Interviewer: The target is a Knr4/Smi1-like domain-containing protein from Paenibacillus: MWRIDHENKYKPLDLNIVGEVETTLGYKLPKSYIELLGIQNGGELQKNVIHCEKKTGTKSVCTGRFYPLEKVAINFQEHINIIEEQLAFSDHNRDIYQSYKMILPISVENHGYVCLDYRNSLTDPSVVYFYDEDLVDYYIASSFDDFLKKLFSLDLM

The starting nanobody, numbered sequentially like the target, is: QVQLVESGGGSVQAGGSLRLSCAASGSTSSIRFMGWFRQAPGKEREGVAALYTRSGVTYYANSVKGRFTVSLDNAKNTVYLQMNSLKPEDTALYYCAARDYNEDEDGTPTTKRYWGQGTQVTVSA

Designer: All structures and outcomes here are computed predictions, untested by experiment.

Interviewer: Is the mutant with Y52F and Y59R in CDR2 and T111A in CDR3 a binding upgrade?

Designer: No, it's a predicted sideways move, so the start remains our reference. Without its hydroxyl, F52 loses hydrogen bonds to target Q86 and D132 but keeps its packing. R59 still bonds to target E133's backbone, while A111 only grazes target I82.

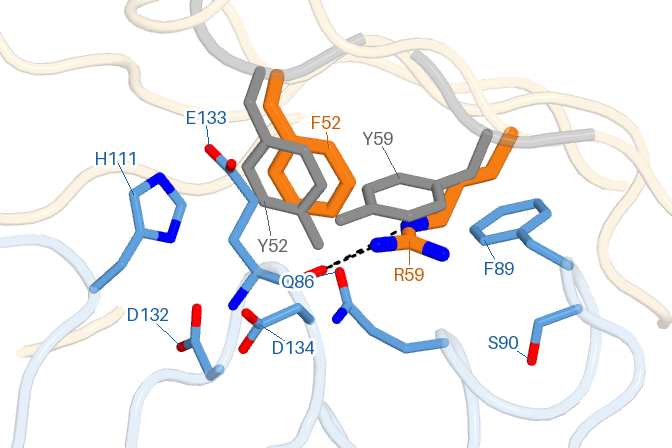
Y59R and Y52F near target Q86, F89 and E133, with old side chains gray, new ones orange and target residues blue. Only one of the repeated predictions is pictured each time, with dashes for its possible hydrogen bonds; the text follows the consensus of the predictions, so the two can differ.

Interviewer: What is the expected effect of R32D in CDR1, with R99K and E103D in CDR3?

Designer: Much weaker predicted binding, with no reliable pose. In the reference, R32 bonds to target N110, while R99 and E103 form salt bridges with target E85 and R65. Reversing one charge and shortening two side chains may undo these links.

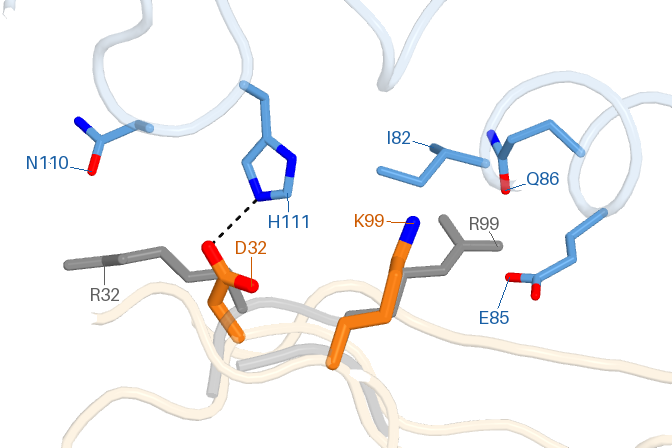
R99K and R32D near target E85, Q86, N110 and H111.

Interviewer: Is binding impaired by G107M and T111A in CDR3?

Designer: Yes, severely in the prediction, which settles on no convincing pose. G107's backbone had bonded to target R65, and T111 had rested on target I82. Glycine's flexibility may matter to this loop arrangement.

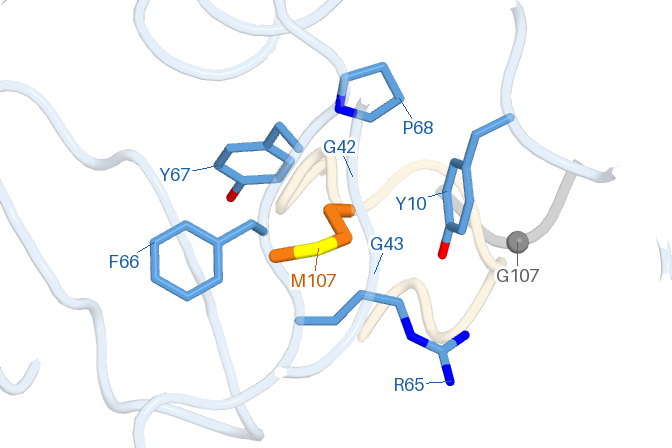
G107M laid onto the reference pose, near target R65, Y67 and P68.

Interviewer: Is Y52F with T110R in CDR3 an upgrade?

Designer: Yes, a predicted upgrade, and our new reference. F52 gives up its hydrogen bonds but still lies against target H111 and E133. T110 had no stable contact, and R110 only brushes target N75, so the contacts don't explain the gain.

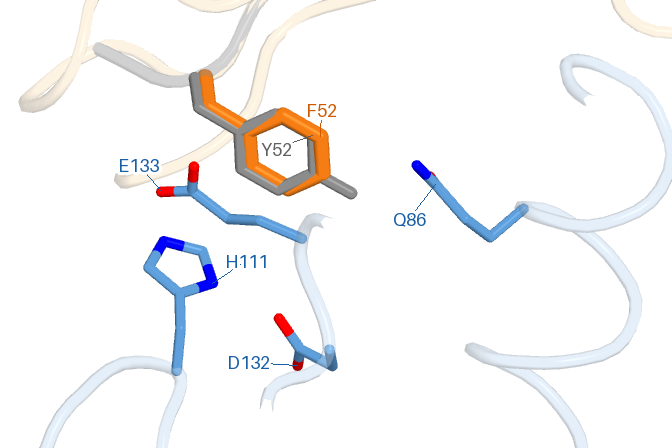
Y52F near target Q86, H111, D132 and E133.

Interviewer: What should Y101Q and T111A, both in CDR3, do?

Designer: They're expected to diminish binding sharply. Y101 had packed on target N110 and H111 and bonded to H111 and D132. Q101 still touches H111 but bonds to target Y113 instead, and A111 nearly lets go of target I82. Lost packing may be the cost.

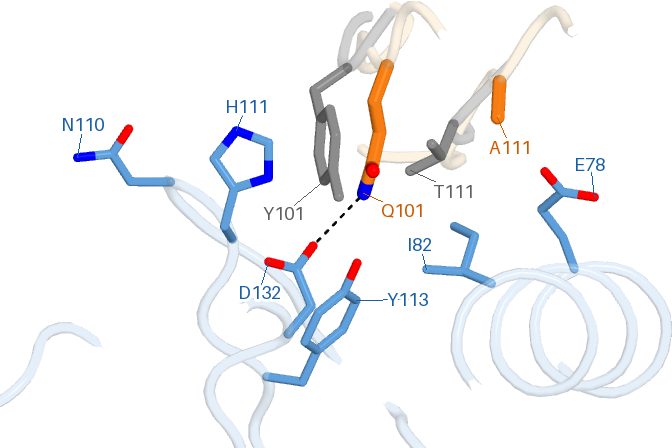
Y101Q and T111A near target I82, H111, Y113 and D132.

Interviewer: Do Y59R, G107M and P109L together impair binding?

Designer: Not at all; predicted binding improves, and this becomes the reference. The pose shifts. M107 covers target R65, Y67 and P68, roughly where P109 sat, while L109 moves onto the target helix at N75, E78, H79 and I82. Both backbones bond to N75, and R59 keeps the link to target E133. The new hydrophobic packing plausibly helps, though no swap is isolated.

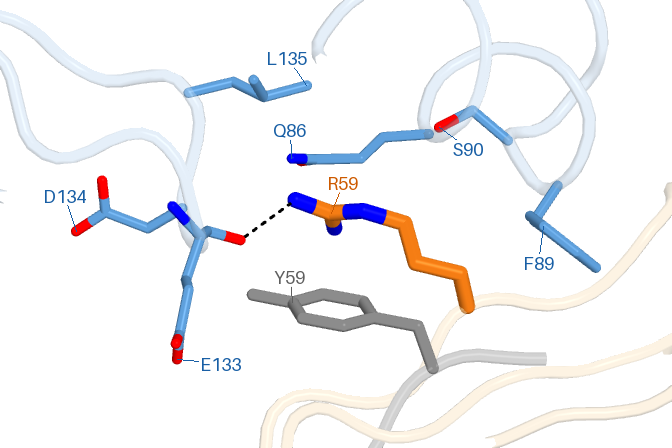
Y59R near target Q86, F89 and E133.

Interviewer: Are A50W and F52N in CDR2, with R113M in CDR3, an upgrade?

Designer: No, the prediction is about level. W50 keeps alanine's contact with target F89 and adds a hydrogen bond to target E85, but uncharged M113 loses the E85 salt bridge. N52 trades ring packing for a bond to target E133's backbone. Gains and losses may cancel.

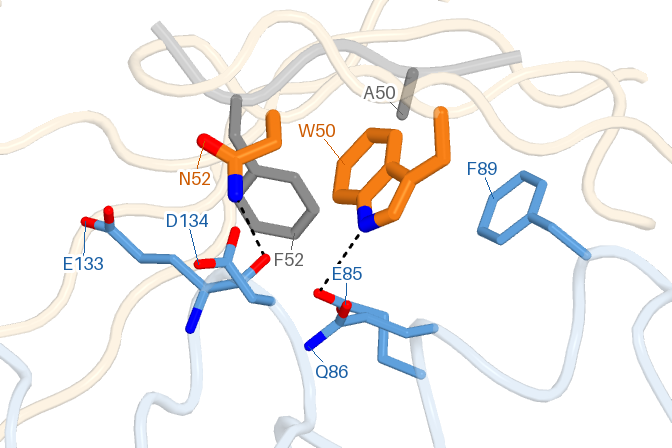
A50W and F52N near target E85, F89 and E133.

Interviewer: What do you expect from A50Y, F52W and M107I?

Designer: A large predicted loss, with no dependable pose. Bigger rings might crowd target F89 and Q86, or branched isoleucine might fit poorly where methionine lay across target R65, Y67 and P68.

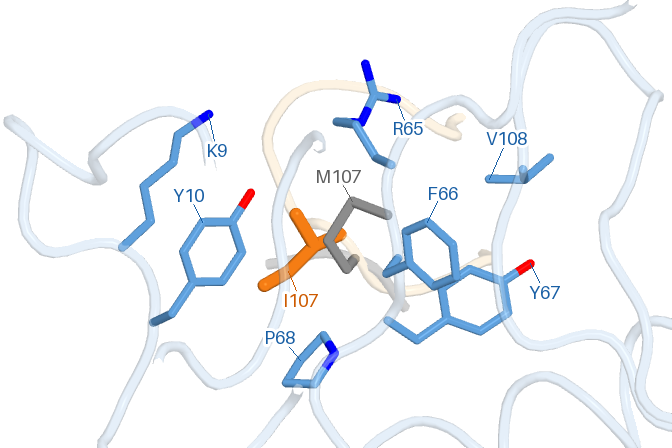
M107I near target R65, Y67 and P68.

Interviewer: Is binding impaired by R32E, T108R and L109V?

Designer: Yes, heavily, by prediction. E32 loses arginine's hydrogen bond to target H111, and R108 loses threonine's to target K71, a like charge. Shorter V109 no longer reaches target H79 or I82.

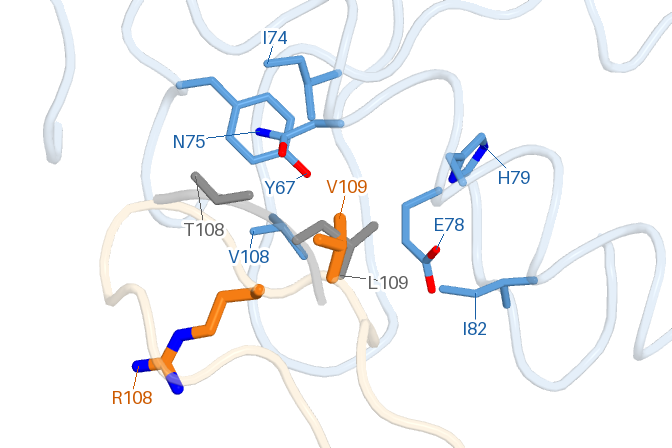
L109V and T108R near target N75, E78, H79 and I82.

Interviewer: Would Y101F with L109D be an upgrade?

Designer: No, a steep predicted downgrade, without a credible pose. Y101 had touched target I82. Aspartate at 109 would put a negative charge beside target E78, where leucine packed, which seems unfavorable, though the swaps aren't separated.

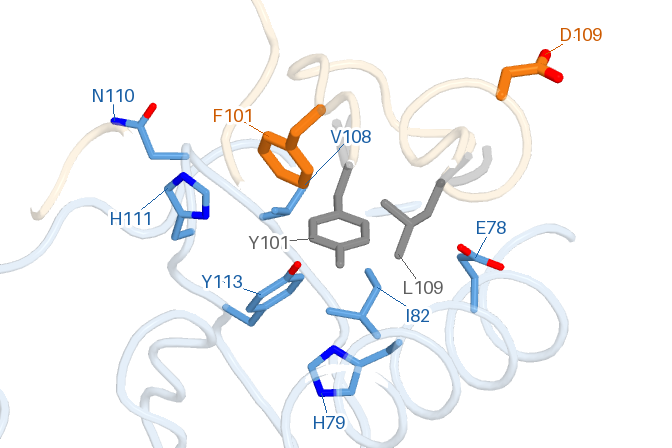
Y101F and L109D near target E78, H79, I82 and H111.

Interviewer: What is the expected effect of R59N and T111K?

Designer: Binding is expected to fall substantially. N59 still touches target F89 but loses the bond to target E133's backbone, perhaps for lack of reach. K111 replaces a hydrogen bond to target E78 with packing and gains a salt bridge to target E85, apparently without compensating.

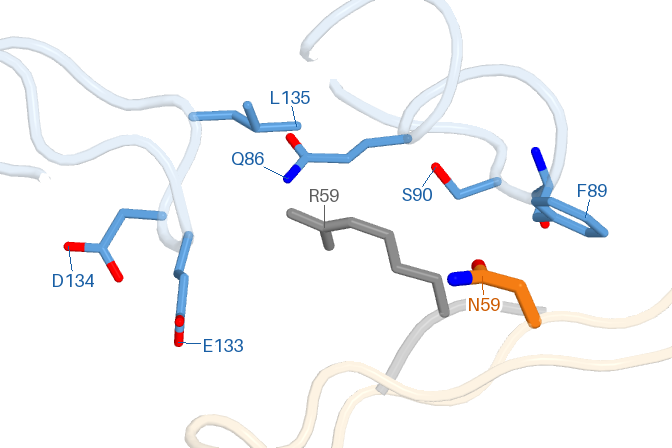
R59N near target F89 and E133.

Interviewer: Do R59Y and N102Y, in CDR3, impair binding?

Designer: No, predicted binding is preserved, and the reference stays. Y59 keeps the contacts with target F89 and E133 and adds Q86 and H92. N102 hardly touched the target, and Y102 finds no lasting partner. Either long residue seems acceptable at 59.

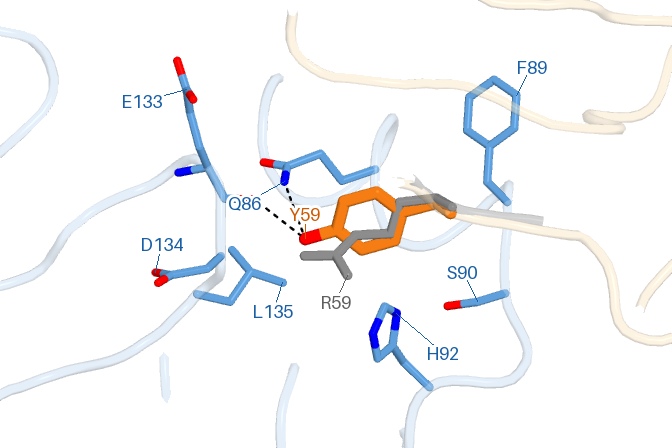
R59Y near target Q86, F89, H92 and E133.

Interviewer: Is F52I with Y101F an upgrade?

Designer: No, a major predicted downgrade. I52 keeps target E133 but loses Q86. F101 stays on target I82 but loses its backbone bond to target H111. The binder's E103 also leaves target Y67, suggesting a wider disturbance of CDR3.

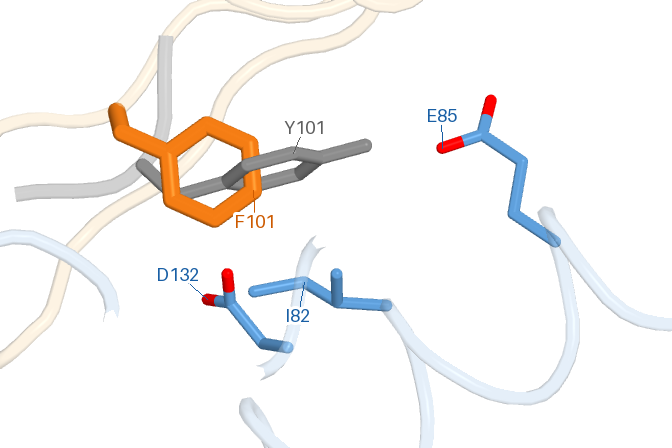
Y101F near target I82, E85 and D132.

Interviewer: What should R110D and R113K do?

Designer: They're expected to diminish binding. K113 retains the salt bridge to target E85, while D110 loses arginine's faint touch on target E78. Elsewhere, the binder's D106 loses its salt bridge to target K71. Added negative charge near an acidic helix may be unhelpful.

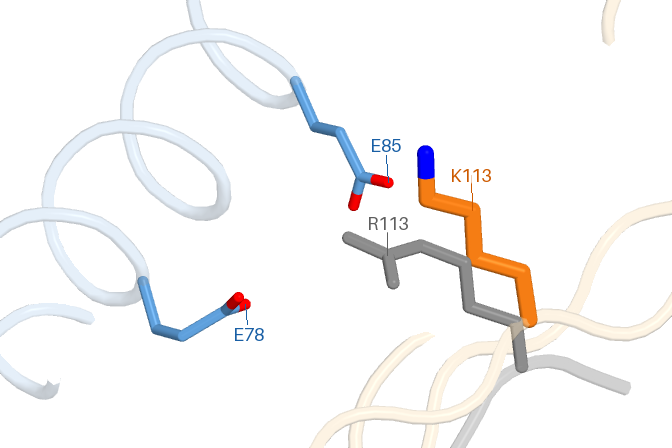
R113K near target E78 and E85.

Interviewer: Is binding impaired by A50V and E103D?

Designer: Yes, it's predicted to weaken. V50 touches target F89 just as alanine did. D103, one carbon shorter than glutamate, loses the hydrogen bond to target Y67 and most packing on Y67 and V108, so reach is the likelier problem.

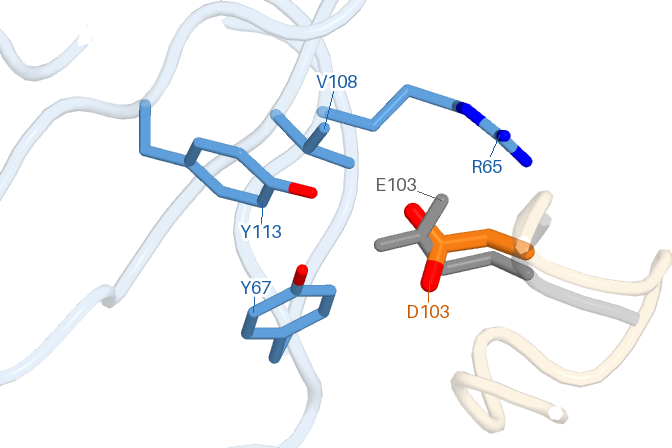
E103D near target R65, Y67 and V108.

Interviewer: Are Y101Q and T111A an upgrade on the current reference?

Designer: Yes, a predicted upgrade, and both are carried forward. Q101 keeps tyrosine's packing on target I82 and bonds to target Y113 and D132. A111 packs on target E78 and I82, with its backbone now bonding to E78. The binder's R54 also engages target N110, H111 and E133. This pair fared badly earlier, so its benefit probably depends on the shifted pose.

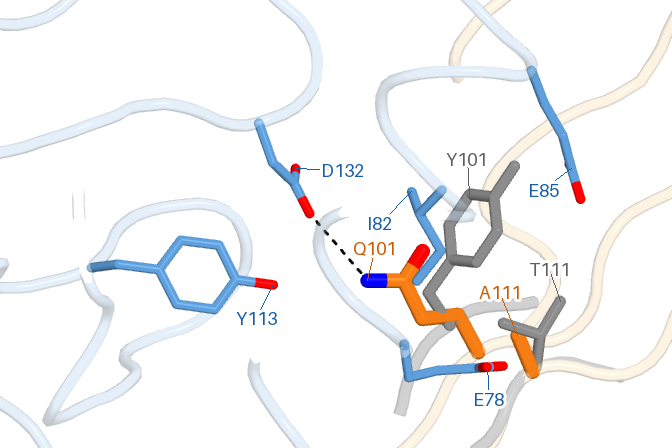
Y101Q and T111A near target E78, I82, Y113 and D132.

Interviewer: What do you expect from F33H in CDR1 with F52S?

Designer: Weaker predicted binding. H33 leaves target F89 for E133, and S52 bonds to E133's backbone but loses target Q86. Polar contacts seem not to make up for both phenyl rings.

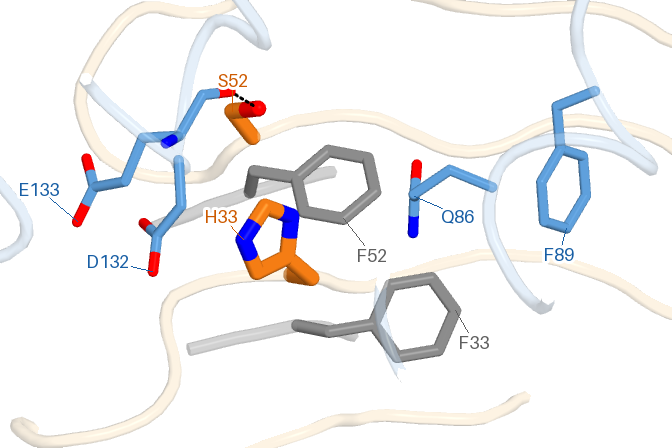
F52S and F33H near target Q86, F89 and E133.

Interviewer: Do A50I and R99F impair binding?

Designer: Yes, the predicted loss is large. F99 still packs on target I82 but cannot form arginine's salt bridge with target E85. I50 keeps contact with target F89, though the binder's F33 loses it. Lost charge pairing and crowding are both possible causes.

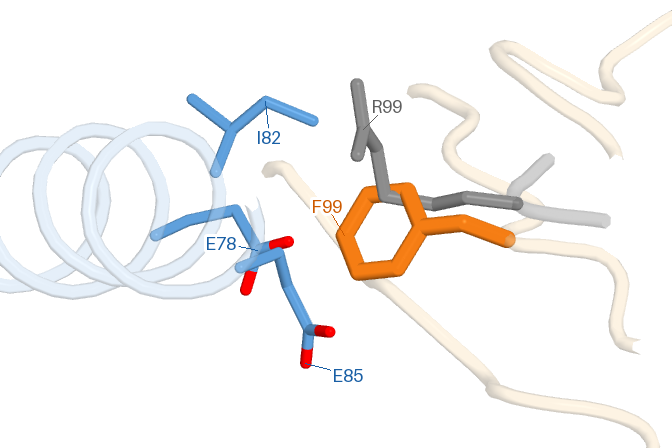
R99F near target E78, I82 and E85.

Interviewer: Which design comes out best overall?

Designer: The one carrying Y52F, Y59R, Y101Q, G107M, P109L, T110R and T111A. It has a confidently modelled interface and is predicted to bind far better than the start.

Its sequence is: QVQLVESGGGSVQAGGSLRLSCAASGSTSSIRFMGWFRQAPGKEREGVAALFTRSGVTRYANSVKGRFTVSLDNAKNTVYLQMNSLKPEDTALYYCAARDQNEDEDMTLRAKRYWGQGTQVTVSA

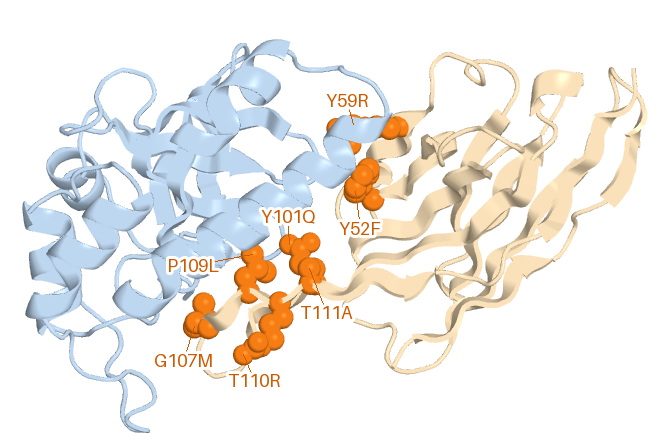
The final complex, with the target pale blue, the binder pale orange and side chains changed from the start as orange spheres.

Interviewer: What does this target want from a binder?

Designer: The predictions favor hydrophobic packing bordered by matched charges, though swaps came in groups, so individual preferences are inferred. In CDR3, they favor methionine at 107 across target R65, Y67 and P68, and leucine at 109 against the helix around target N75 and H79. With that arrangement, polar Q101 suits target Y113 and D132, and small A111 fits against target E78 and I82.

The binder's F33, F37 and A50 surround target F89, while F52 meets target Q86 and E133. Position 59 seems to need arginine or tyrosine to reach E133's backbone. Binder arginines at 32, 99 and 113 complement target D132, E133, E85 and E78. The binder's D106 pairs with target K71, and E103 has the length to reach target Y67.

The predictions argue against acids at binder positions 32, 109 and 110, shorter side chains at 59, 103 and 109, and losing arginine at 99. Extra bulk at 50 brings no net gain in these mutants. They also favor reconsidering a swap whenever the pose changes.